The target is a response regulator transcription factor from Actinomycetes, and the sequence shown may be a single domain of it. Its site mixes charged and hydrophobic side chains across several helices, a connecting loop and the C-terminal tail. The binder is a nanobody, numbered sequentially rather than by an antibody scheme.

Target sequence: MRAVTRGKRADPGILEQLAPREREVLAAIGRGYDNAEIGERLFISPATARTYVGRLLTKLEARDRARLIVIAHASGLLDAEAPFPGE

Starting nanobody: QVQLQESGGGLVQAGGSLRLSCAASGRPLIDYDVGWFRQAPGKEREFVAAIRSDDDAANYADSVKGRFTISRDNAKNTVYLQMNSLKPEDTAVYYCAAKKIGYGRPSPIYWGQGTQVTVSS

The two are predicted to dock like this:
Amino acid sequence: MRAVTRGKRADPGILEQLAPREREVLAAIGRGYDNAEIGERLFISPATARTYVGRLLTKLEARDRARLIVIAHASGLLDAEAPFPGE
Amino acid sequence: QVQLQESGGGLVQAGGSLRLSCAASGRPLIDYDVGWFRQAPGKEREFVAAIRSDDDAANYADSVKGRFTISRDNAKNTVYLQMNSLKPEDTAVYYCAAKKIGYGRPSPIYWGQGTQVTVSS
């Protein structure tokens, strides 16, 4: 049965290495937000959003933002119906 | 649901100071990231400052860094924006907003009605 999902895609451990705010930024990237939109949604400056994007590129060994979008979708972060942590 | 009410806006000369207040009801603000945004006529709303729920870390737009200070008073369920060295370009409607950490999922943002700040030269 191919229904078995490895952490919602190919790399179930990728989210564990991310701080909570890094996960929020990665999810926003996956939703197609630019740095200004990330800042508005996550209550950080666009400059701070840019810094998080750079950290994500390095930490996740992604060559560009397009790769981060792919990773966000593959990781399962974008499941709108998953419960909030700690609830 | 959290309800937010801004106050403290007004008219001030360039170089002056104002303190904005964002008082909350319905929920304790300690559980929320709280931010200030502003919108000048004909411009898009922009981020000004925010204070995080989990560690009280503050984040500022480059245009206000060093002049504005955000702080939280949990006993009064209120967040403040101290605005010093005001410039005419700070003229805008200032909005308080609150949200919980979404941990990668969308979370609703609750907005106040806004308070006008006008800085005359």

All structures and binding outcomes here are computational estimates, and none has been measured.

At the start, the nanobody's Phe37, Phe47, Ala50, Ala97, Lys99 and Ile109 surround the target's Phe43. Its Asp33 and Asp54 form salt bridges with the target's Arg21, while CDR3 reaches from the helices to the tail. The starting design is the first running best.

## Step 1: D33E and K99M

With D33E in CDR1 and K99M in CDR3, predicted binding is far weaker. Asp33 had paired with the target's Arg21, and Lys99 with its Glu24. Glutamate keeps the charge but lengthens the reach, while methionine cannot form a salt bridge. No reliable pose emerges to show which matters more.

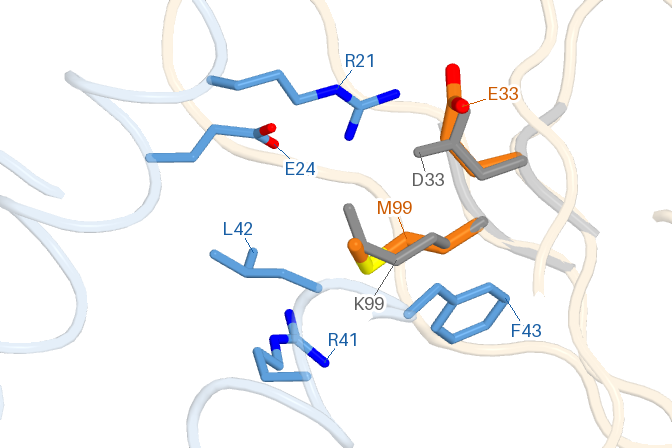
K99M and D33E laid onto the earlier pose, with old side chains gray, new ones orange, and the target's Arg21, Glu24 and Phe43 blue. These views use one predicted model apiece and draw its polar contacts as dashes; the description keeps to bonds found in a majority of the models.

## Step 2: Y103F and I109V

The CDR3 changes Y103F and I109V make the modelled interface deteriorate sharply. Tyr103 had rested on the target's Pro20, and Ile109 on its Arg41 and Phe43. Losing a hydroxyl and a methylene group looks conservative, yet the pose becomes uncertain, leaving the cause unresolved.

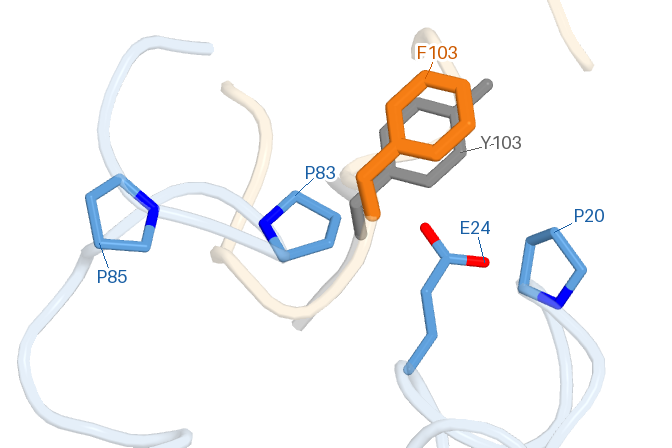
Y103F near the target's Pro20 and Glu24.

## Step 3: G35R and G102L

Combining G35R in CDR1 with G102L in CDR3 gives much weaker predicted binding. Gly35 had grazed the target's Phe43, and the Gly102 backbone had hydrogen-bonded to its Glu24. Arginine may crowd the space around Phe43, though there is no dependable pose to confirm this.

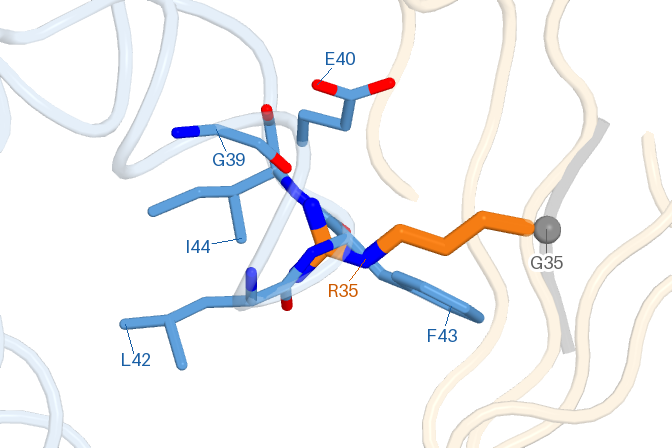
G35R laid onto the earlier pose, near the target's Glu40 and Phe43.

## Step 4: G35T and A98V

After G35T in CDR1 and A98V in CDR3, the modelled interface deteriorates severely. Both original residues sat at the edge of the target's Phe43, and both replacements add branched bulk. The variant cannot be placed confidently, but the two substitutions for Gly35 together hint that room is scarce here.

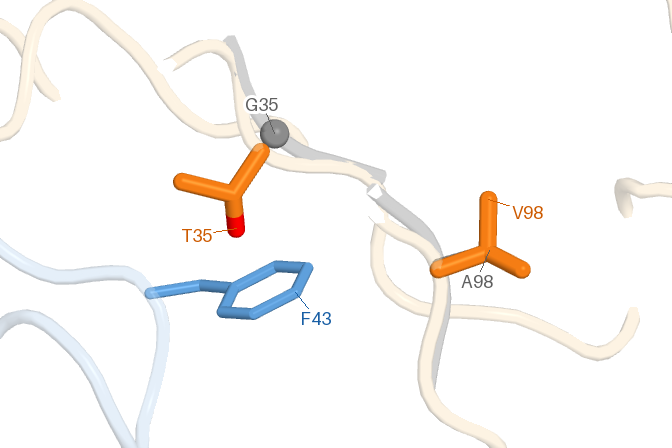
G35T and A98V laid onto the earlier pose, beside the target's Phe43.

## Step 5: R52M and P106L

With R52M in CDR2 and P106L in CDR3, the modelled interface improves, giving a new running best. Met52 keeps the packing against the target's Arg21 without Arg52's like charge, although the binder's Lys99 now lies near that arginine. Pro106 touched only the target's Arg31, whereas Leu106 also meets Ala28 and Tyr33 and hydrogen-bonds through its backbone to Arg41. Less repulsion and fuller packing could both contribute.

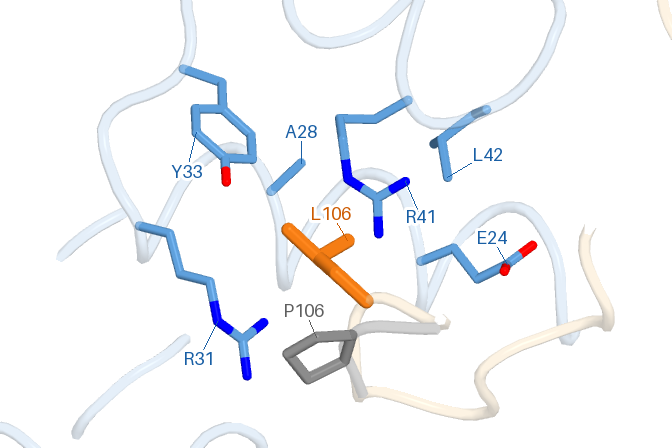
P106L among the target's Ala28, Arg31, Tyr33 and Arg41.

## Step 6: K100R and L106F

K100R and L106F, both in CDR3, leave predicted binding about the same. Arg100 turns a packing contact with the target's Glu87 into a salt bridge. Phe106 covers the same patch as leucine but loses the backbone hydrogen bond to the target's Arg41. Gain and loss may cancel, and neither change is kept.

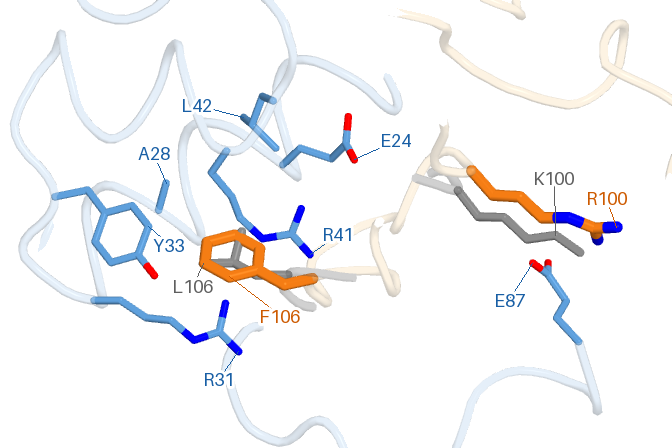
L106F and K100R with the target's Arg31, Tyr33, Arg41 and Glu87.

## Step 7: Y103E and P108R

The modelled interface holds level with Y103E and P108R in CDR3, so the running best stands. Glu103 gives up firm packing on the target's Pro20, and Arg108 loosens proline's contact with its Phe84. Both now only brush the surface, suggesting that the original contacts are dispensable in this design.

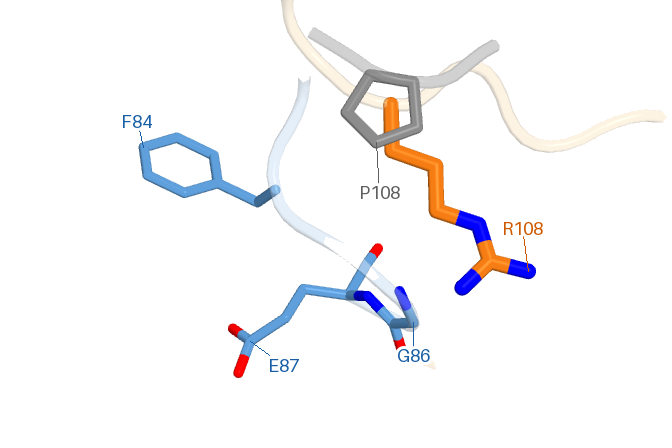
P108R beside the target's Phe84, Gly86 and Glu87.

## Step 8: K100Y and I101L

Predicted binding is stronger with K100Y and I101L in CDR3, and both are carried forward. Lys100 had leaned on the target's Glu87. Tyr100 instead packs against Phe84 and Pro85 and hydrogen-bonds to the Pro85 backbone, a natural use of a ring tipped with a hydroxyl. Leu101 extends isoleucine's contact with the target's Arg21 to Pro20 and Glu24. The binder's Arg105 also gains a salt bridge to the target's Glu87, so the credit cannot be apportioned.

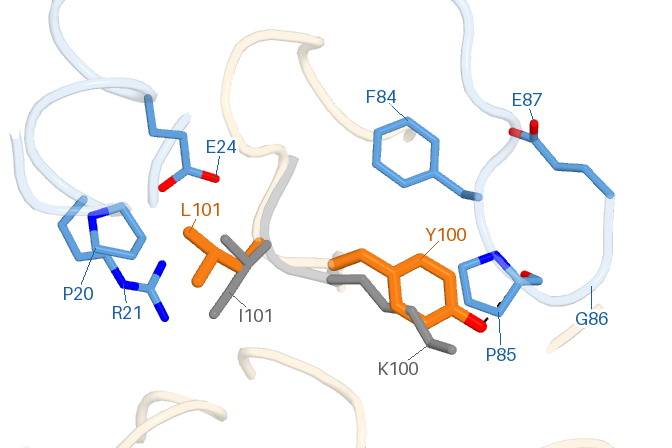
I101L and K100Y with the target's Pro20, Arg21, Phe84 and Pro85.

## Step 9: Y100D and L101F

Y100D and L101F in CDR3 weaken predicted binding. Asp100 loses tyrosine's packing and hydrogen bond on the target's tail, and the salt bridge from the binder's Arg105 disappears. Phe101 retains leucine's partners. A short acid is probably a poor match for the target's nonpolar Phe84 and Pro85, though phenylalanine may share the blame.

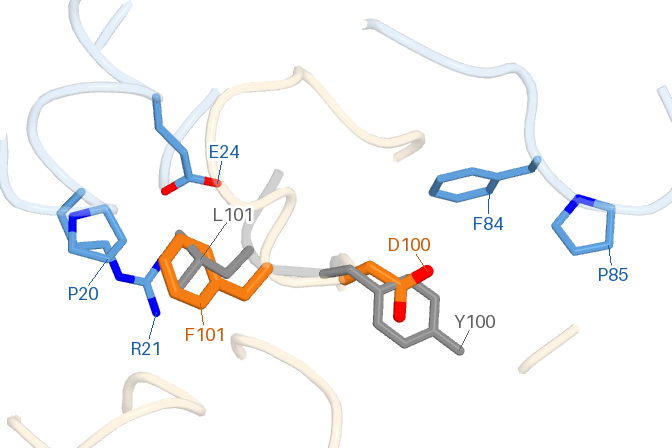
L101F and Y100D near the target's Pro20, Arg21, Phe84 and Pro85.

## Step 10: G102R and L106F

There is no appreciable shift in predicted binding with the CDR3 changes G102R and L106F, and neither is adopted. Arg102 trades glycine's backbone hydrogen bond with the target's Glu24 for packing on Glu81 and Phe84. Phe106 adds the target's Ala27 but again loses the hydrogen bond to Arg41. Position 102 can evidently hold a large side chain, which points tentatively to G35R as the trouble in step 3.

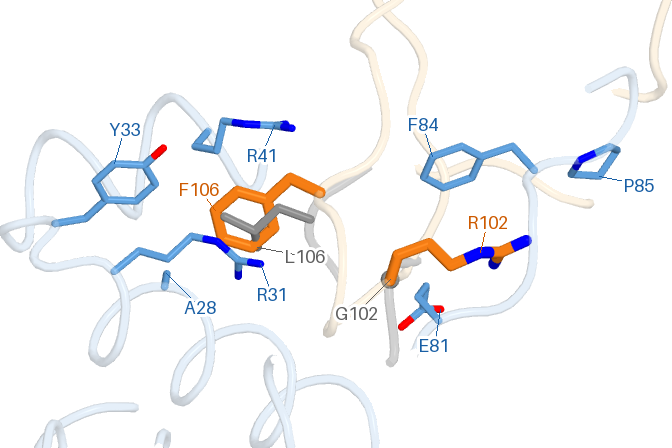
L106F and G102R with the target's Arg31, Tyr33, Glu81 and Phe84.

## Step 11: V34T and Y103W

V34T in CDR1 and Y103W in CDR3 improve the modelled interface, and this variant becomes the running best. Thr34, like valine, scarcely reaches the target's Phe43. Trp103 leaves the target's Pro20, where tyrosine sat, and settles on Ala80. The broader ring may cover this small nonpolar residue well, although an indirect effect of Thr34 remains possible.

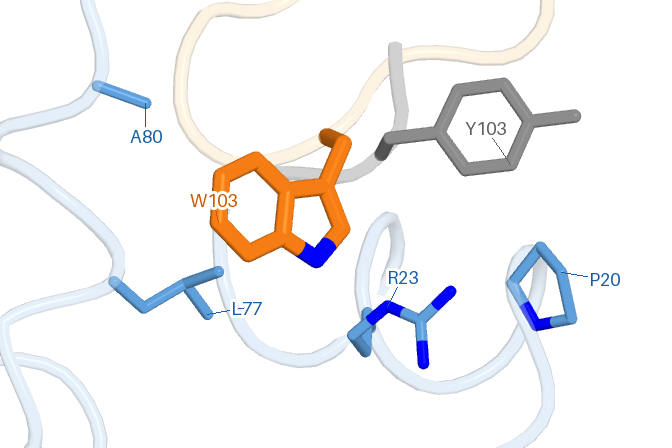
Y103W with the target's Pro20, Arg23, Leu77 and Ala80.

## Step 12: R27Y and M52L

Predicted binding becomes much weaker with R27Y in CDR1 and M52L in CDR2. Tyr27 loses arginine's glancing contact with the target's Gly86, while Leu52 packs on its Arg21 and Ile44 just as methionine did. These local contacts explain little. Farther away, the binder's Tyr100 and Gly104 lose hydrogen bonds and Trp103 leaves the target's Ala80.

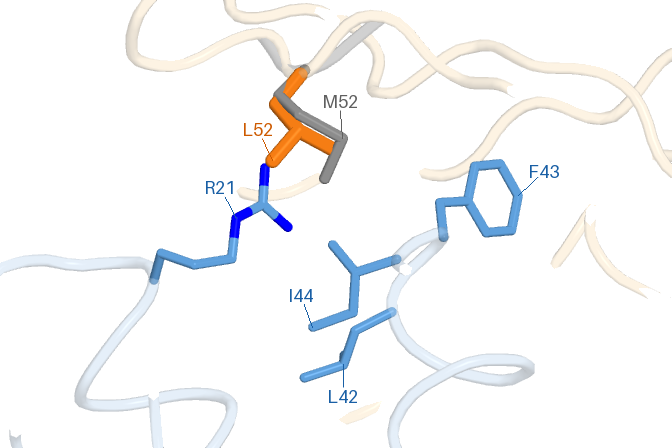
M52L near the target's Arg21 and Ile44.

## Step 13: S53H and L106N

The modelled interface deteriorates markedly with S53H in CDR2 and L106N in CDR3. His53 loses serine's faint contact with the target's Arg21. Asn106 replaces leucine's packing on the target's Ala28, Arg31, Tyr33 and Arg41 with only light touches, and several tail contacts vanish. Since phenylalanine was tolerated, this patch appears to prefer a hydrophobic side chain.

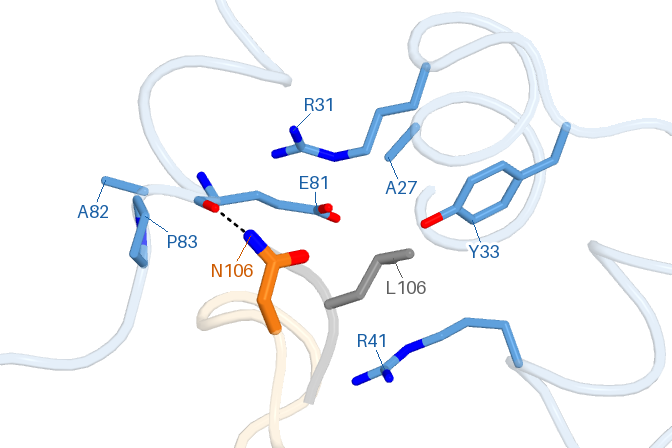
L106N near the target's Arg31, Tyr33 and Arg41.

## Step 14: N59T and R105N

N59T in CDR2 and R105N in CDR3 make predicted binding far weaker. Thr59 preserves the packing on the target's Ile44. Arg105 had lain against the target's Phe84 while pairing with Glu87, and the short, neutral asparagine does neither. That loss is the likelier cause, with the binder's Trp103 and Leu106 also shedding contacts.

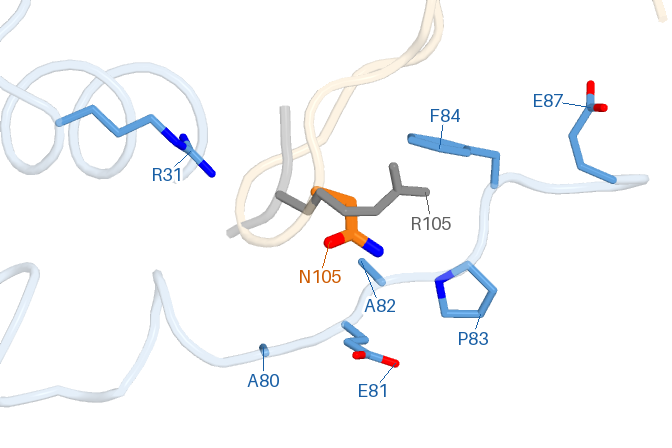
R105N near the target's Phe84 and Glu87.

## Step 15: Y100S and L101Y

With Y100S and L101Y in CDR3, the modelled interface deteriorates. Ser100 has a hydroxyl but no ring, and loses both the packing on the target's tail and the hydrogen bond to Pro85. Tyr101 keeps leucine's partners and adds a hydrogen bond to the backbone of the target's Arg21. This apparently does not compensate, and the binder's Phe47 and Met52 lose some packing too.

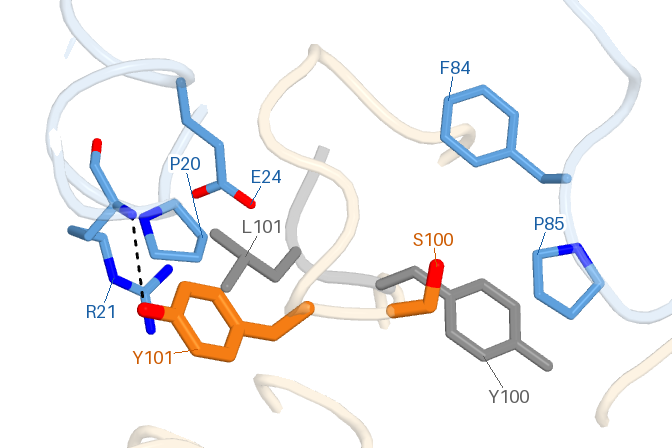
L101Y and Y100S with the target's Arg21, Glu24, Phe84 and Pro85.

## Step 16: D33L and K99R

Much weaker predicted binding follows D33L in CDR1 and K99R in CDR3. Leu33 packs on the target's Phe43 but forfeits the salt bridge to Arg21, and the binder's Asp54 loses its bridge as well. Arg99 still pairs with the target's Glu24 and gains a hydrogen bond to the Arg41 backbone. Leaving Arg21 without its acidic partners plausibly outweighs these gains.

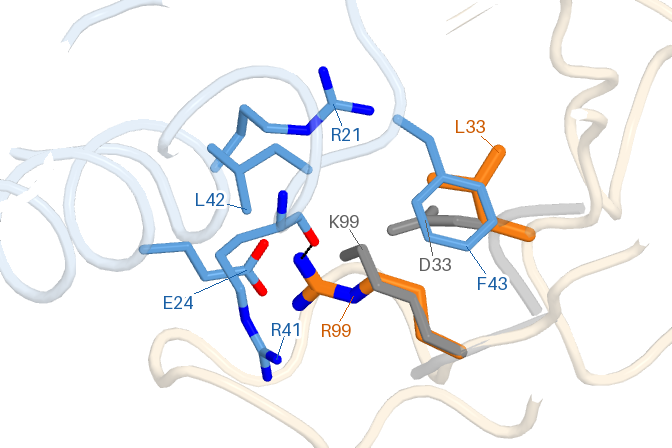
K99R and D33L among the target's Arg21, Glu24, Arg41 and Phe43.

## Step 17: L101F and P108K

The CDR3 pair L101F and P108K yields weaker predicted binding. Phe101 keeps leucine's partners, while Lys108 abandons the target's Phe84 for Glu87. The binder's Tyr100 and Gly102 lose hydrogen bonds. Every aromatic tried at position 101 has accompanied a decline, so a ring may displace the loop, although none was tested alone.

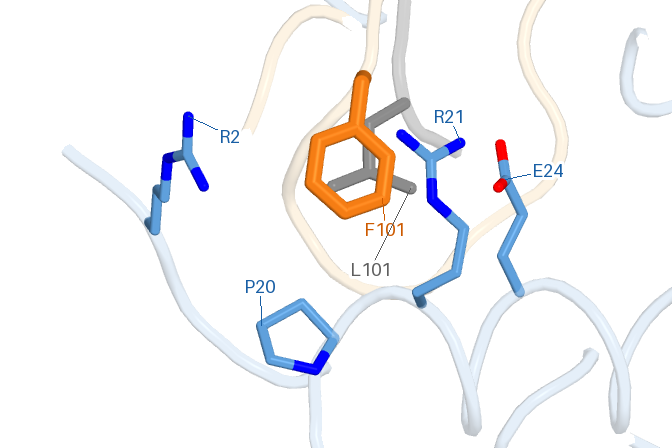
L101F beside the target's Pro20, Arg21 and Glu24.

## Step 18: D54E and Y100E

The modelled interface deteriorates under D54E in CDR2 and Y100E in CDR3. Neither glutamate holds a lasting contact. Position 54 loses its salt bridge to the target's Arg21 despite keeping its charge, suggesting that length matters. Position 100 again lets go of the target's Phe84 and Pro85.

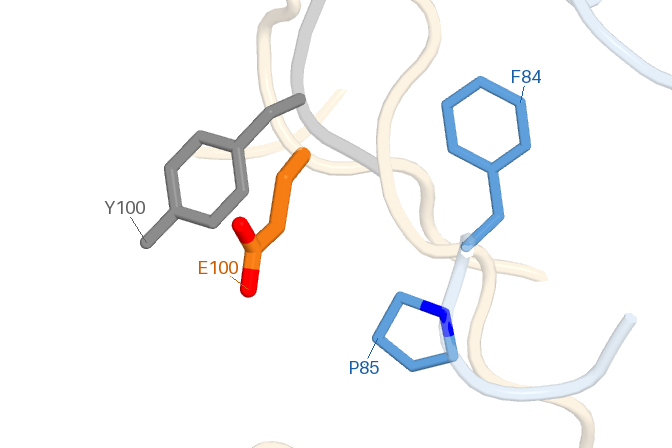
Y100E near the target's Phe84 and Pro85.

## Step 19: K99R and R105S

With K99R and R105S in CDR3, predicted binding is far weaker. Arg99 keeps lysine's contacts and adds a hydrogen bond to the backbone of the target's Arg41. Ser105 hydrogen-bonds to the target's Arg31, Arg41 and Glu81 but surrenders Phe84 and Glu87, while the binder's Tyr100 and Trp103 lose tail contacts. Arg105 may help hold the tail in place, though a cost from K99R cannot be excluded.

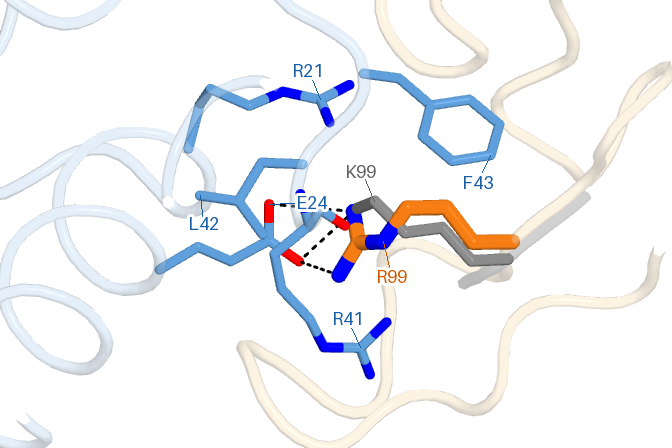
K99R among the target's Arg21, Glu24, Arg41 and Phe43.

## What the predictions favor

The best design overall comes from step 11 and carries V34T, R52M, K100Y, I101L, Y103W and P106L. Its interface is modelled with confidence, and its predicted binding is far stronger than that of the start.

Final nanobody: QVQLQESGGGLVQAGGSLRLSCAASGRPLIDYDTGWFRQAPGKEREFVAAIMSDDDAANYADSVKGRFTISRDNAKNTVYLQMNSLKPEDTAVYYCAAKYLGWGRLSPIYWGQGTQVTVSS

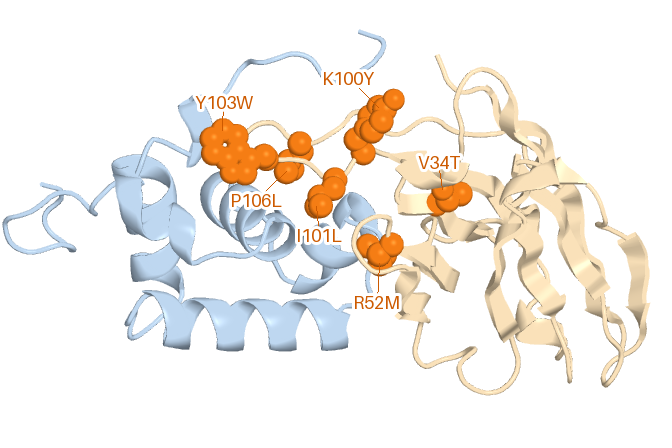
The final complex, with the target pale blue, the binder pale orange, and side chains that differ from the start as orange spheres.

The predictions favor enclosing the target's Phe43 with the binder's Phe37, Phe47 and Ile109, while keeping Gly35 and the nearby alanines small. Around the target's Arg21 and Glu24, they favor aspartates at binder positions 33 and 54, lysine at 99, neutral methionine at 52 and leucine at 101. The patch formed by the target's Ala28, Arg31, Tyr33 and Arg41 suits a hydrophobic residue at 106, either leucine or phenylalanine. The tail is best served by the binder's Tyr100 on Phe84 and Pro85, Trp103 on Ala80, and Arg105 spanning Phe84 and Glu87.

They disfavor bulk at binder position 35, rings at 101, small or acidic residues at 100, short polar residues at 105 or 106, and replacement of the charged residues at 33, 54 and 99. Because the changes came in pairs, these preferences remain inferences. Across them, a new hydrogen bond seldom makes up for lost packing or a broken salt bridge.